# Interface chemistry of a minibinder against YofA

This site on YofA, an HTH-type transcriptional regulator from Ruminococcus, mixes positive charges, polar groups and exposed backbone with a few nonpolar side chains. A binder has to replace the hydrogen bonds that water makes there while fitting the surfaces between them.

The target sequence, possibly a single domain, is: MDVNFEYYKIFYYVAKYHNFTKAAQALNNSQPNITRAMNCLEQQLNTTLFIRTNRGVQLTPEGERLYTHVLSAMEQFQAAERSWQTAPDYPMEV

The starting minibinder, 82 residues long, is: SLEERIERKAAKAFAELEREASDPDLSEDEVYDAIDYVADGLQADIFEAVEGEEGIDEDEVYELLDVALFEIIEEFYRRRAA

The two are predicted to dock like this:
């Protein structure tokens, strides 16, 4: 996989908020850097993920499919984290 | 200079933002949508204008855009809150 994993995290926030400026705020980043990252992601995947309008950002059908996968991946990470919180194997110090 | 070119385009973008988002009854989300659309247009205009020019540092362009957009947004909200 040649795509920078950080780009999928950024994609998640842009897709979630339907807005690049809001995503930038959530990530403590700037809107131009978020846009640059998403342009790079689209180039690496050779597909268009976003439709930009004056009424908000929408996902293309390809973007919708990617969001489904990214959302599932984020849920898997969260599920793993919850398992550690209910069964503290590390670092339970005495 | 690159900075002066960006500043001139940013002034036009600010005027557009005021036209798109002057309605005081717009929701916060509608204002964010207008900001996002104007920011995208400014970035496209700048990269189209410098296309093919030698010696253009993309990192510098993005840094100058970051500053310009921050200033546009700060000024816009300052006027809206007054």
């Amino acid at each position: 996989m040649d795509v920078n994993f950080e780009y999928y995290k950024i994609f998640y926030y842009v897709a979630k908020y339907h807005n690049f400026t809001k995503a930038a705020q959530a990530l403590n980043n700037s809107q131009p850097n978020i846009t640059r990252a998403m342009n790079c992601l689209e180039q690496q995947l050779n597909t268009t993920l976003f439709i930009r309008t004056n009424r908000g950002v929408q996902l293309t059908p390809e973007g919708e499919r990617l969001y489904t996968h990214v959302l599932s991946a984020m849920e898997q990470f969260q599920a793993a984290e919850r398992s550690w919180q209910t069964a503290p194997d590390y670092p339970m110090e005495v | 200079s690159l900075e002066e070119r960006i500043e001139r385009k940013a002034a036009k973008a600010f005027a557009e933002l005021e036209r798109e988002a002057s309605d005081p009854d717009l929701s916060e989300d509608e204002v964010y949508d207008a900001i996002d659309y104007v920011a995208d247009g400014l970035q496209a205009d700048i990269f189209e204008a410098v296309e093919g020019e030698e010696g253009i540092d993309e990192d510098e362009v993005y840094e100058l855009l970051d500053v310009a957009l921050f200033e546009i947004i700060e000024e816009f909200y300052r006027r809206r809150a007054a």

All structures and effects on binding described here are computed, not measured. The binder meets the target through its second and third helices. Each variant carries substitutions in the binder and is compared with the baseline, the best design so far.

1. D36E and Q43F change helix 2. Binder D36 hydrogen-bonds to target T21 and the backbone of F20 and T21, while binder Q43 hydrogen-bonds to target Q31. The pair is expected to weaken binding and is dropped. No reliable pose emerges. Glutamate may be too long for the backbone bonds, though Q43F could also be responsible.

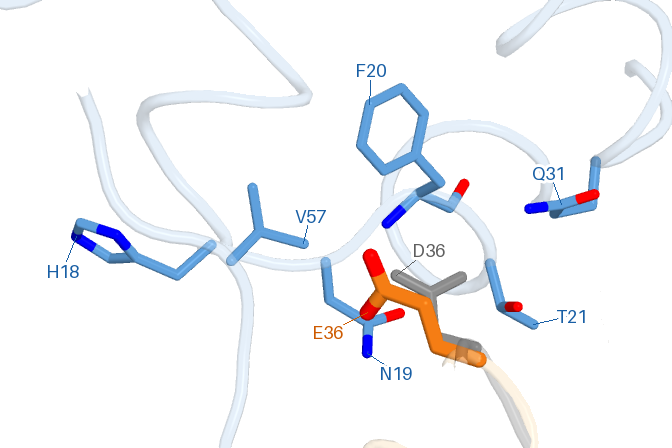
D36E overlaid on the earlier pose near target N19, F20 and T21, with the old side chain gray, the new one orange and target residues blue. In every panel, a dashed line is a polar contact in that particular model; the description keeps to bonds found in a majority of the models.

2. D36M, D40F and D66E replace the aspartates that meet, respectively, the target's F20 and T21 backbone, R52 and S30. The binder is predicted to hold on far more loosely, so the baseline stays. Its placement is uncertain, but methionine cannot reproduce the hydrogen bonds of D36, a plausible cost.

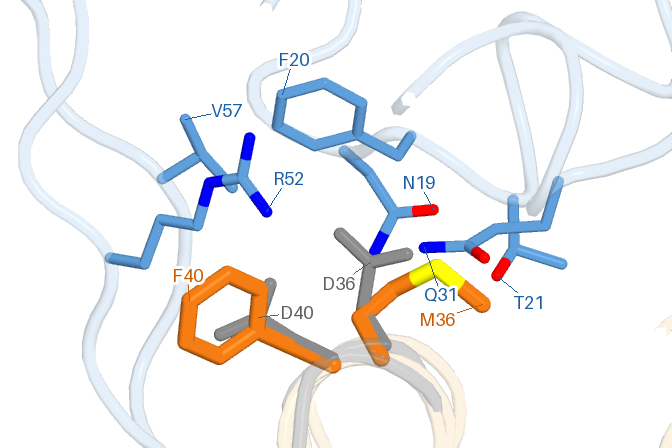
D36M and D40F overlaid on the earlier pose, near target F20, T21 and R52.

3. D40F, F47M and Y62E come together. Binder D40 forms a salt bridge with target R52, binder F47 has no steady partner, and binder Y62 lies against target P32 and R36. What this variant does to predicted binding is improve it greatly, and it becomes the baseline. F40 nestles against target F20, T35, R52 and V57. Binder E62 and D66 gain salt bridges to target R36, while binder D59 loses its own. Nonpolar burial and charge pairing may both contribute, and D40F now looks an unlikely cause of the loss in variant 2.

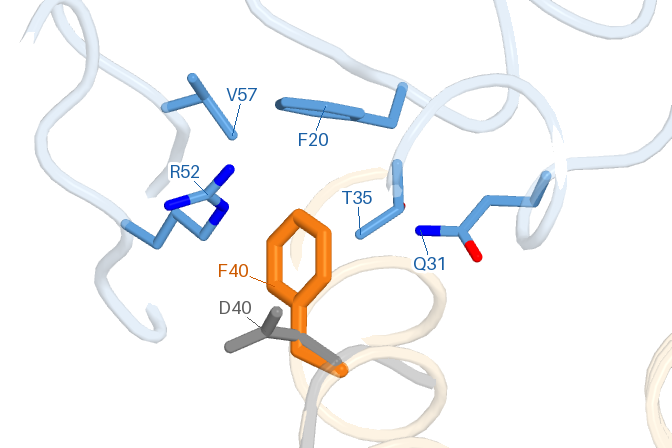
D40F with target F20, T35, R52 and V57.

4. D29E, Y32W and D33Q alter the start of helix 2. D29 pairs with target K22, Y32 hydrogen-bonds to target N19 and Q25, and D33 rests against target R55 and G56. The computed change in binding is a large decrease, and none is kept. Without a dependable pose, the contacts cannot show which substitution matters.

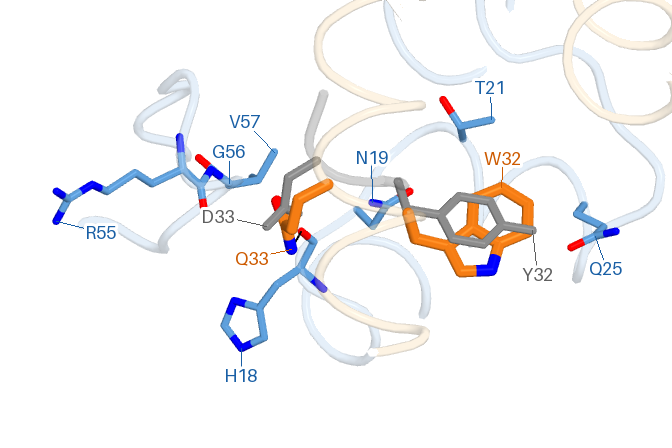
Y32W and D33Q with target N19, Q25, R55 and G56.

5. Y32W and D36N change two residues that grip the target around N19 and T21. They are expected to weaken binding sharply and are discarded. The binder adopts a different pose, with W32 against target P32 and R36, and N36 hydrogen-bonded to target S30 and N33. The shift suggests that the tyrosine, the aspartate's charge or both fix the original position.

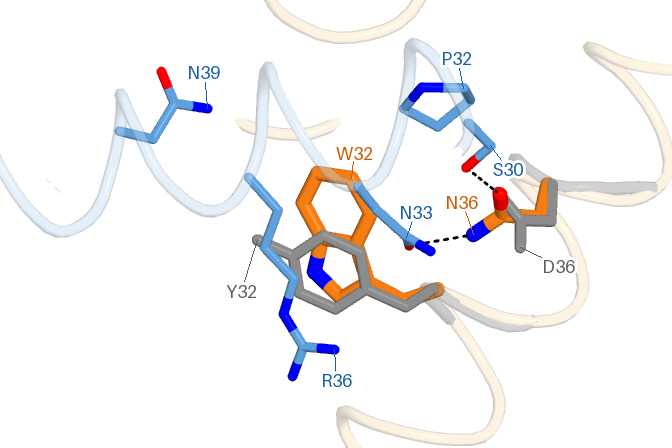
D36N and Y32W near target S30, P32, N33 and R36, with the old binder overlaid on the new pose.

6. I35V shortens a side chain touching target T21, and Y77F removes the hydroxyl from a helix 3 residue with no steady contact. Afterward, the modelled binder holds on more tightly, and both are carried forward. V35 and F77 both meet target T21, and binder F70 and I73 reach target S30 and Q31, although some packing with target T35 and R36 is lost. The smaller side chains may let helix 3 settle closer.

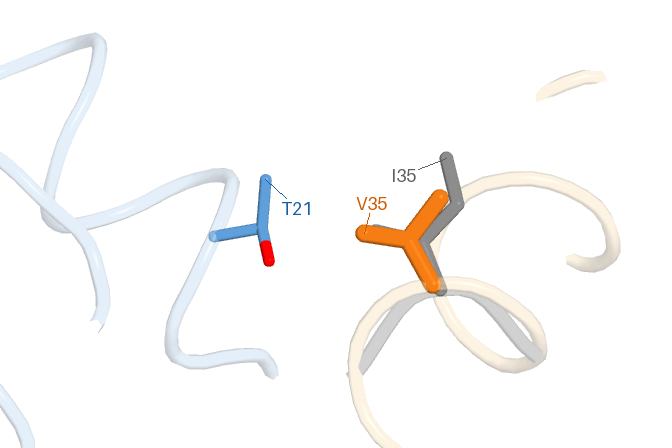
I35V beside target T21.

7. L69F and F77L change helix 3 residues that lie against target P32 and T21, respectively. Their predicted effect is to reduce binding, so the baseline stands. F69 touches target Q31 and P32, but L77 only grazes target Q25, and binder F70 and I73 lose their new contacts. Bulk at 69 or lost reach at 77 may unseat the helix.

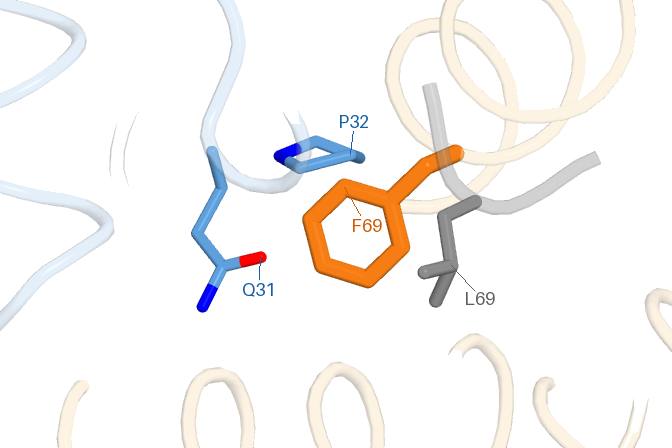
L69F with target Q31 and P32.

8. D29G, D36G and F40Q replace the residues that engage target K22, the backbone of F20 and T21, and the patch formed by F20, R52 and V57. Computed binding falls steeply, and the variant is set aside. No trustworthy pose is found. Several interactions are probably lost at once, and glycine may also destabilize helix 2.

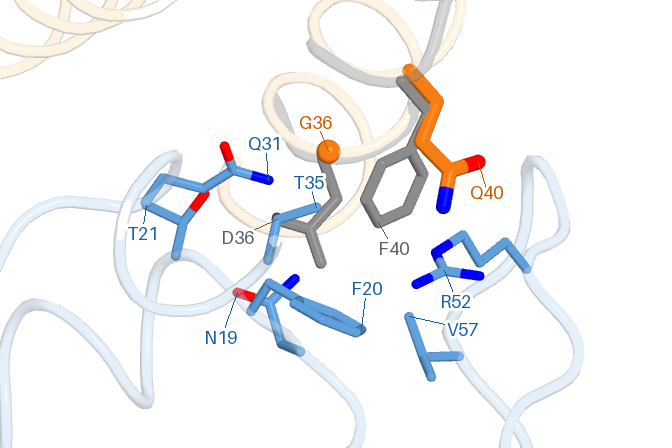
F40Q and D36G overlaid on the earlier pose, near target F20, T21, R52 and V57.

9. D33E, Q43V and F77L are combined. D33 contacts target R55 and G56, Q43 brushes target Q31 and T35, and F77 meets target T21. The set is expected to weaken binding greatly and is not kept. E33 retains its partners, V43 has no steady one, L77 makes only glancing contact, and binder Y32 loses its packing with target N19. F77L, shared with variant 7, is a suspect, but these modest changes do not fully explain so large a loss.

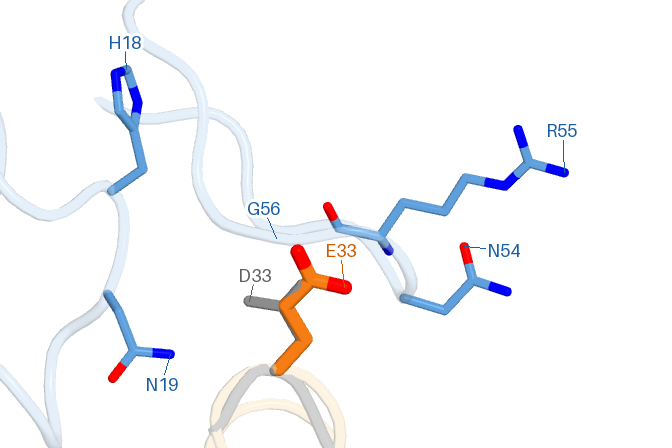
D33E with target N19, R55 and G56.

10. V35I and F40D restore starting residues, alongside F70L. V35 touches target T21, F40 covers the target's F20 patch, and F70 meets target S30. The binder is predicted to hold on much more loosely, leaving the baseline unchanged. Neither D40 nor L70 has a steady contact. I35 still meets target T21, but binder F77 no longer does. Uncovering the patch probably hurts, and isoleucine may crowd out F77.

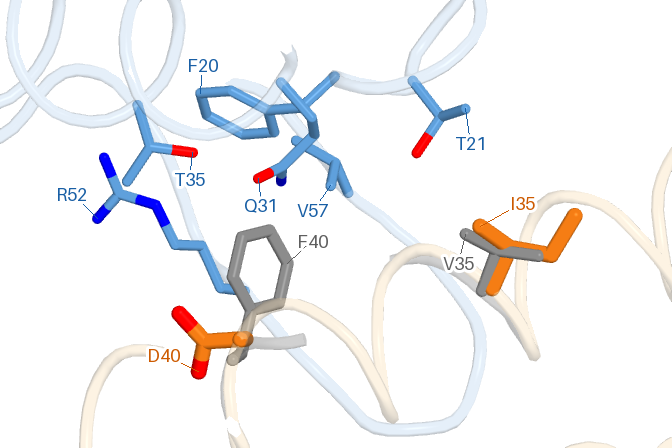
F40D and V35I with target F20, T21, R52 and V57.

11. Y32W and A39L both add bulk. Y32 lies along target N19, T21, K22 and Q25, while A39 skims target Q31. What the pair does to modelled binding is reduce it markedly, and it is dropped. W32 keeps most contacts but lacks the hydrogen bond to target Q25, and L39 hardly reaches target T21. Binder F40, F70 and I73 all lose contacts, suggesting that the added bulk disturbs the wider fit.

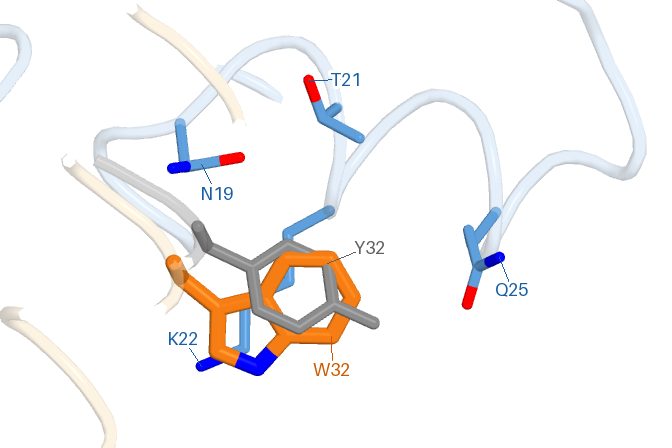
Y32W with target N19, T21, K22 and Q25.

12. D36F replaces the aspartate bonded to target N19, F20 and T21, and A39S adds a hydroxyl near target Q31. The predicted result is a large decrease in binding, so neither stays. The binder cannot be placed with confidence. A phenyl ring would probably leave the target's backbone groups without hydrogen-bond partners.

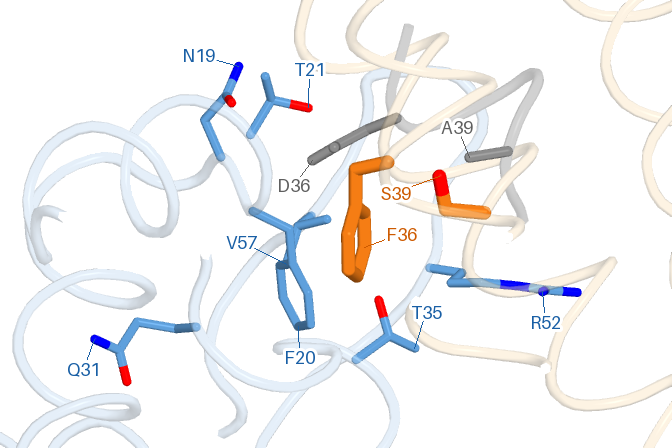
D36F and A39S with target N19, F20, T21 and Q31.

13. S22A changes a helix 1 residue with no steady target contact, and Q43D changes one that lightly touches target Q31 and T35. They are expected to improve binding, and both enter the baseline. A22 remains unengaged, D43 just reaches target T35, and binder E62 regains packing with target R36. The contacts explain little here. Added negative charge may suit this basic surface, or alanine may stabilize helix 1.

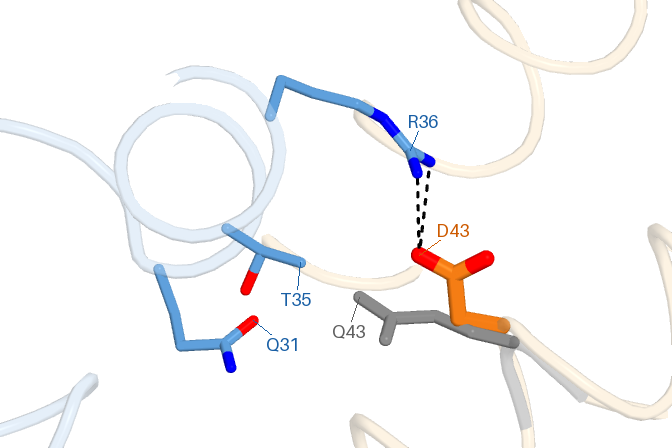
Q43D with target Q31, T35 and R36.

14. D29Y, V35F and D43W put aromatic rings in place of the residues facing target K22, T21 and T35, respectively. The modelled hold is far looser than the baseline's, and all are rejected. The pose is unresolved. Crowding and loss of the salt bridge to target K22 are both plausible causes.

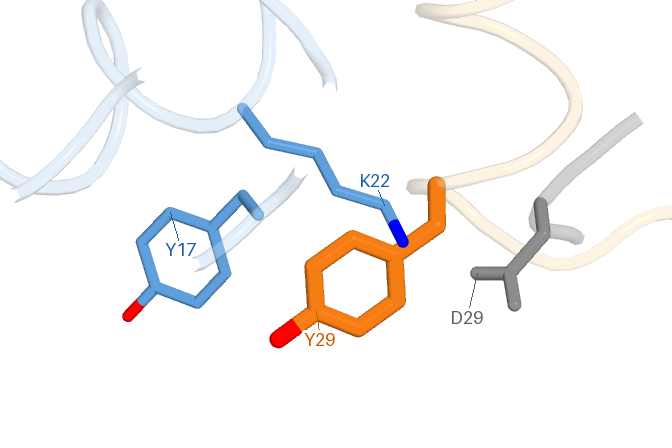
D29Y overlaid on the earlier pose, near target Y17 and K22.

15. F40D, E62Y and F77L replace the residues against the target's F20 patch, R36 and T21. Their computed effect is to reduce binding greatly, and the baseline is retained. D40 forms a salt bridge with target R52, Y62 lies against target R36, and L77 only brushes target T21 and Q25. The restored bridge apparently cannot offset the loss of aromatic packing and of the charge at 62.

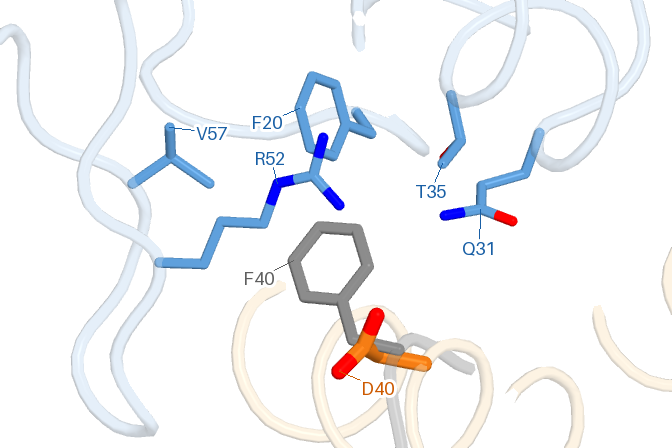
F40D with target F20, R52 and V57.

16. D36L, L65Q and D66V span both contact helices. D36 bonds to target N19, F20 and T21, L65 has no steady partner, and D66 touches target P32 and pairs with target R36. Predicted binding drops sharply, and none is adopted. No convincing pose results. Nonpolar replacements for both aspartates would forfeit their polar interactions, which likely contributes.

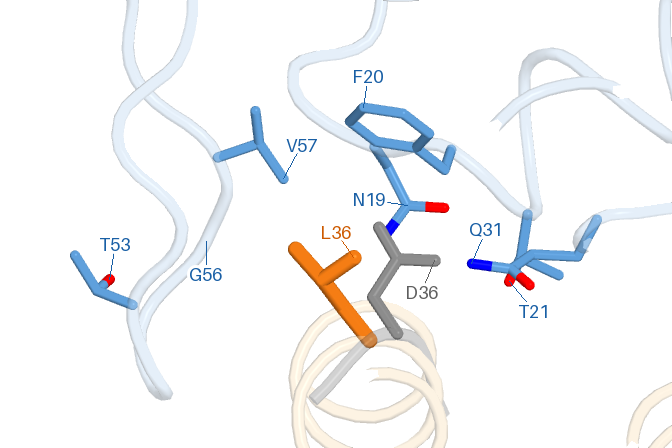
D36L overlaid on the earlier pose, near target N19, F20 and T21.

The best design is variant 13, which carries S22A, I35V, D40F, Q43D, F47M, Y62E and Y77F. Its interface is modelled with confidence, and it is predicted to bind far better than the starting design.

Its sequence is: SLEERIERKAAKAFAELEREAADPDLSEDEVYDAVDYVAFGLDADIMEAVEGEEGIDEDEVEELLDVALFEIIEEFFRRRAA

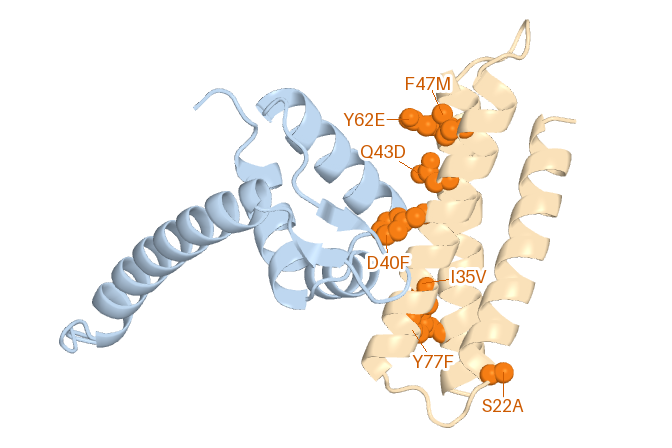
The final complex, with the target pale blue, the binder pale orange and side chains that differ from the start as orange spheres.

The predictions favor a precise polar anchor on binder helix 2: aspartate at 36 for the backbone of target F20 and T21, tyrosine at 32 for target Q25 and its neighbors, and aspartate at 29 for target K22. Every variant altering these positions loses predicted binding, though always with other substitutions present, so individual contributions remain inferences.

Around that anchor, they favor phenylalanine at 40 against target F20, R52 and V57, and valine at 35 with phenylalanine at 77 against target T21. Binder L69, F70 and I73 supply nonpolar cover for target S30 through P32. Acidic residues at 62 and 66 suit target R36, and aspartate is accommodated at 43. The changes to avoid are any replacement of binder D36, even by glutamate or asparagine, tryptophan at 32, a polar residue at 40, leucine at 77, and added bulk at 35, 39, 43 or 69.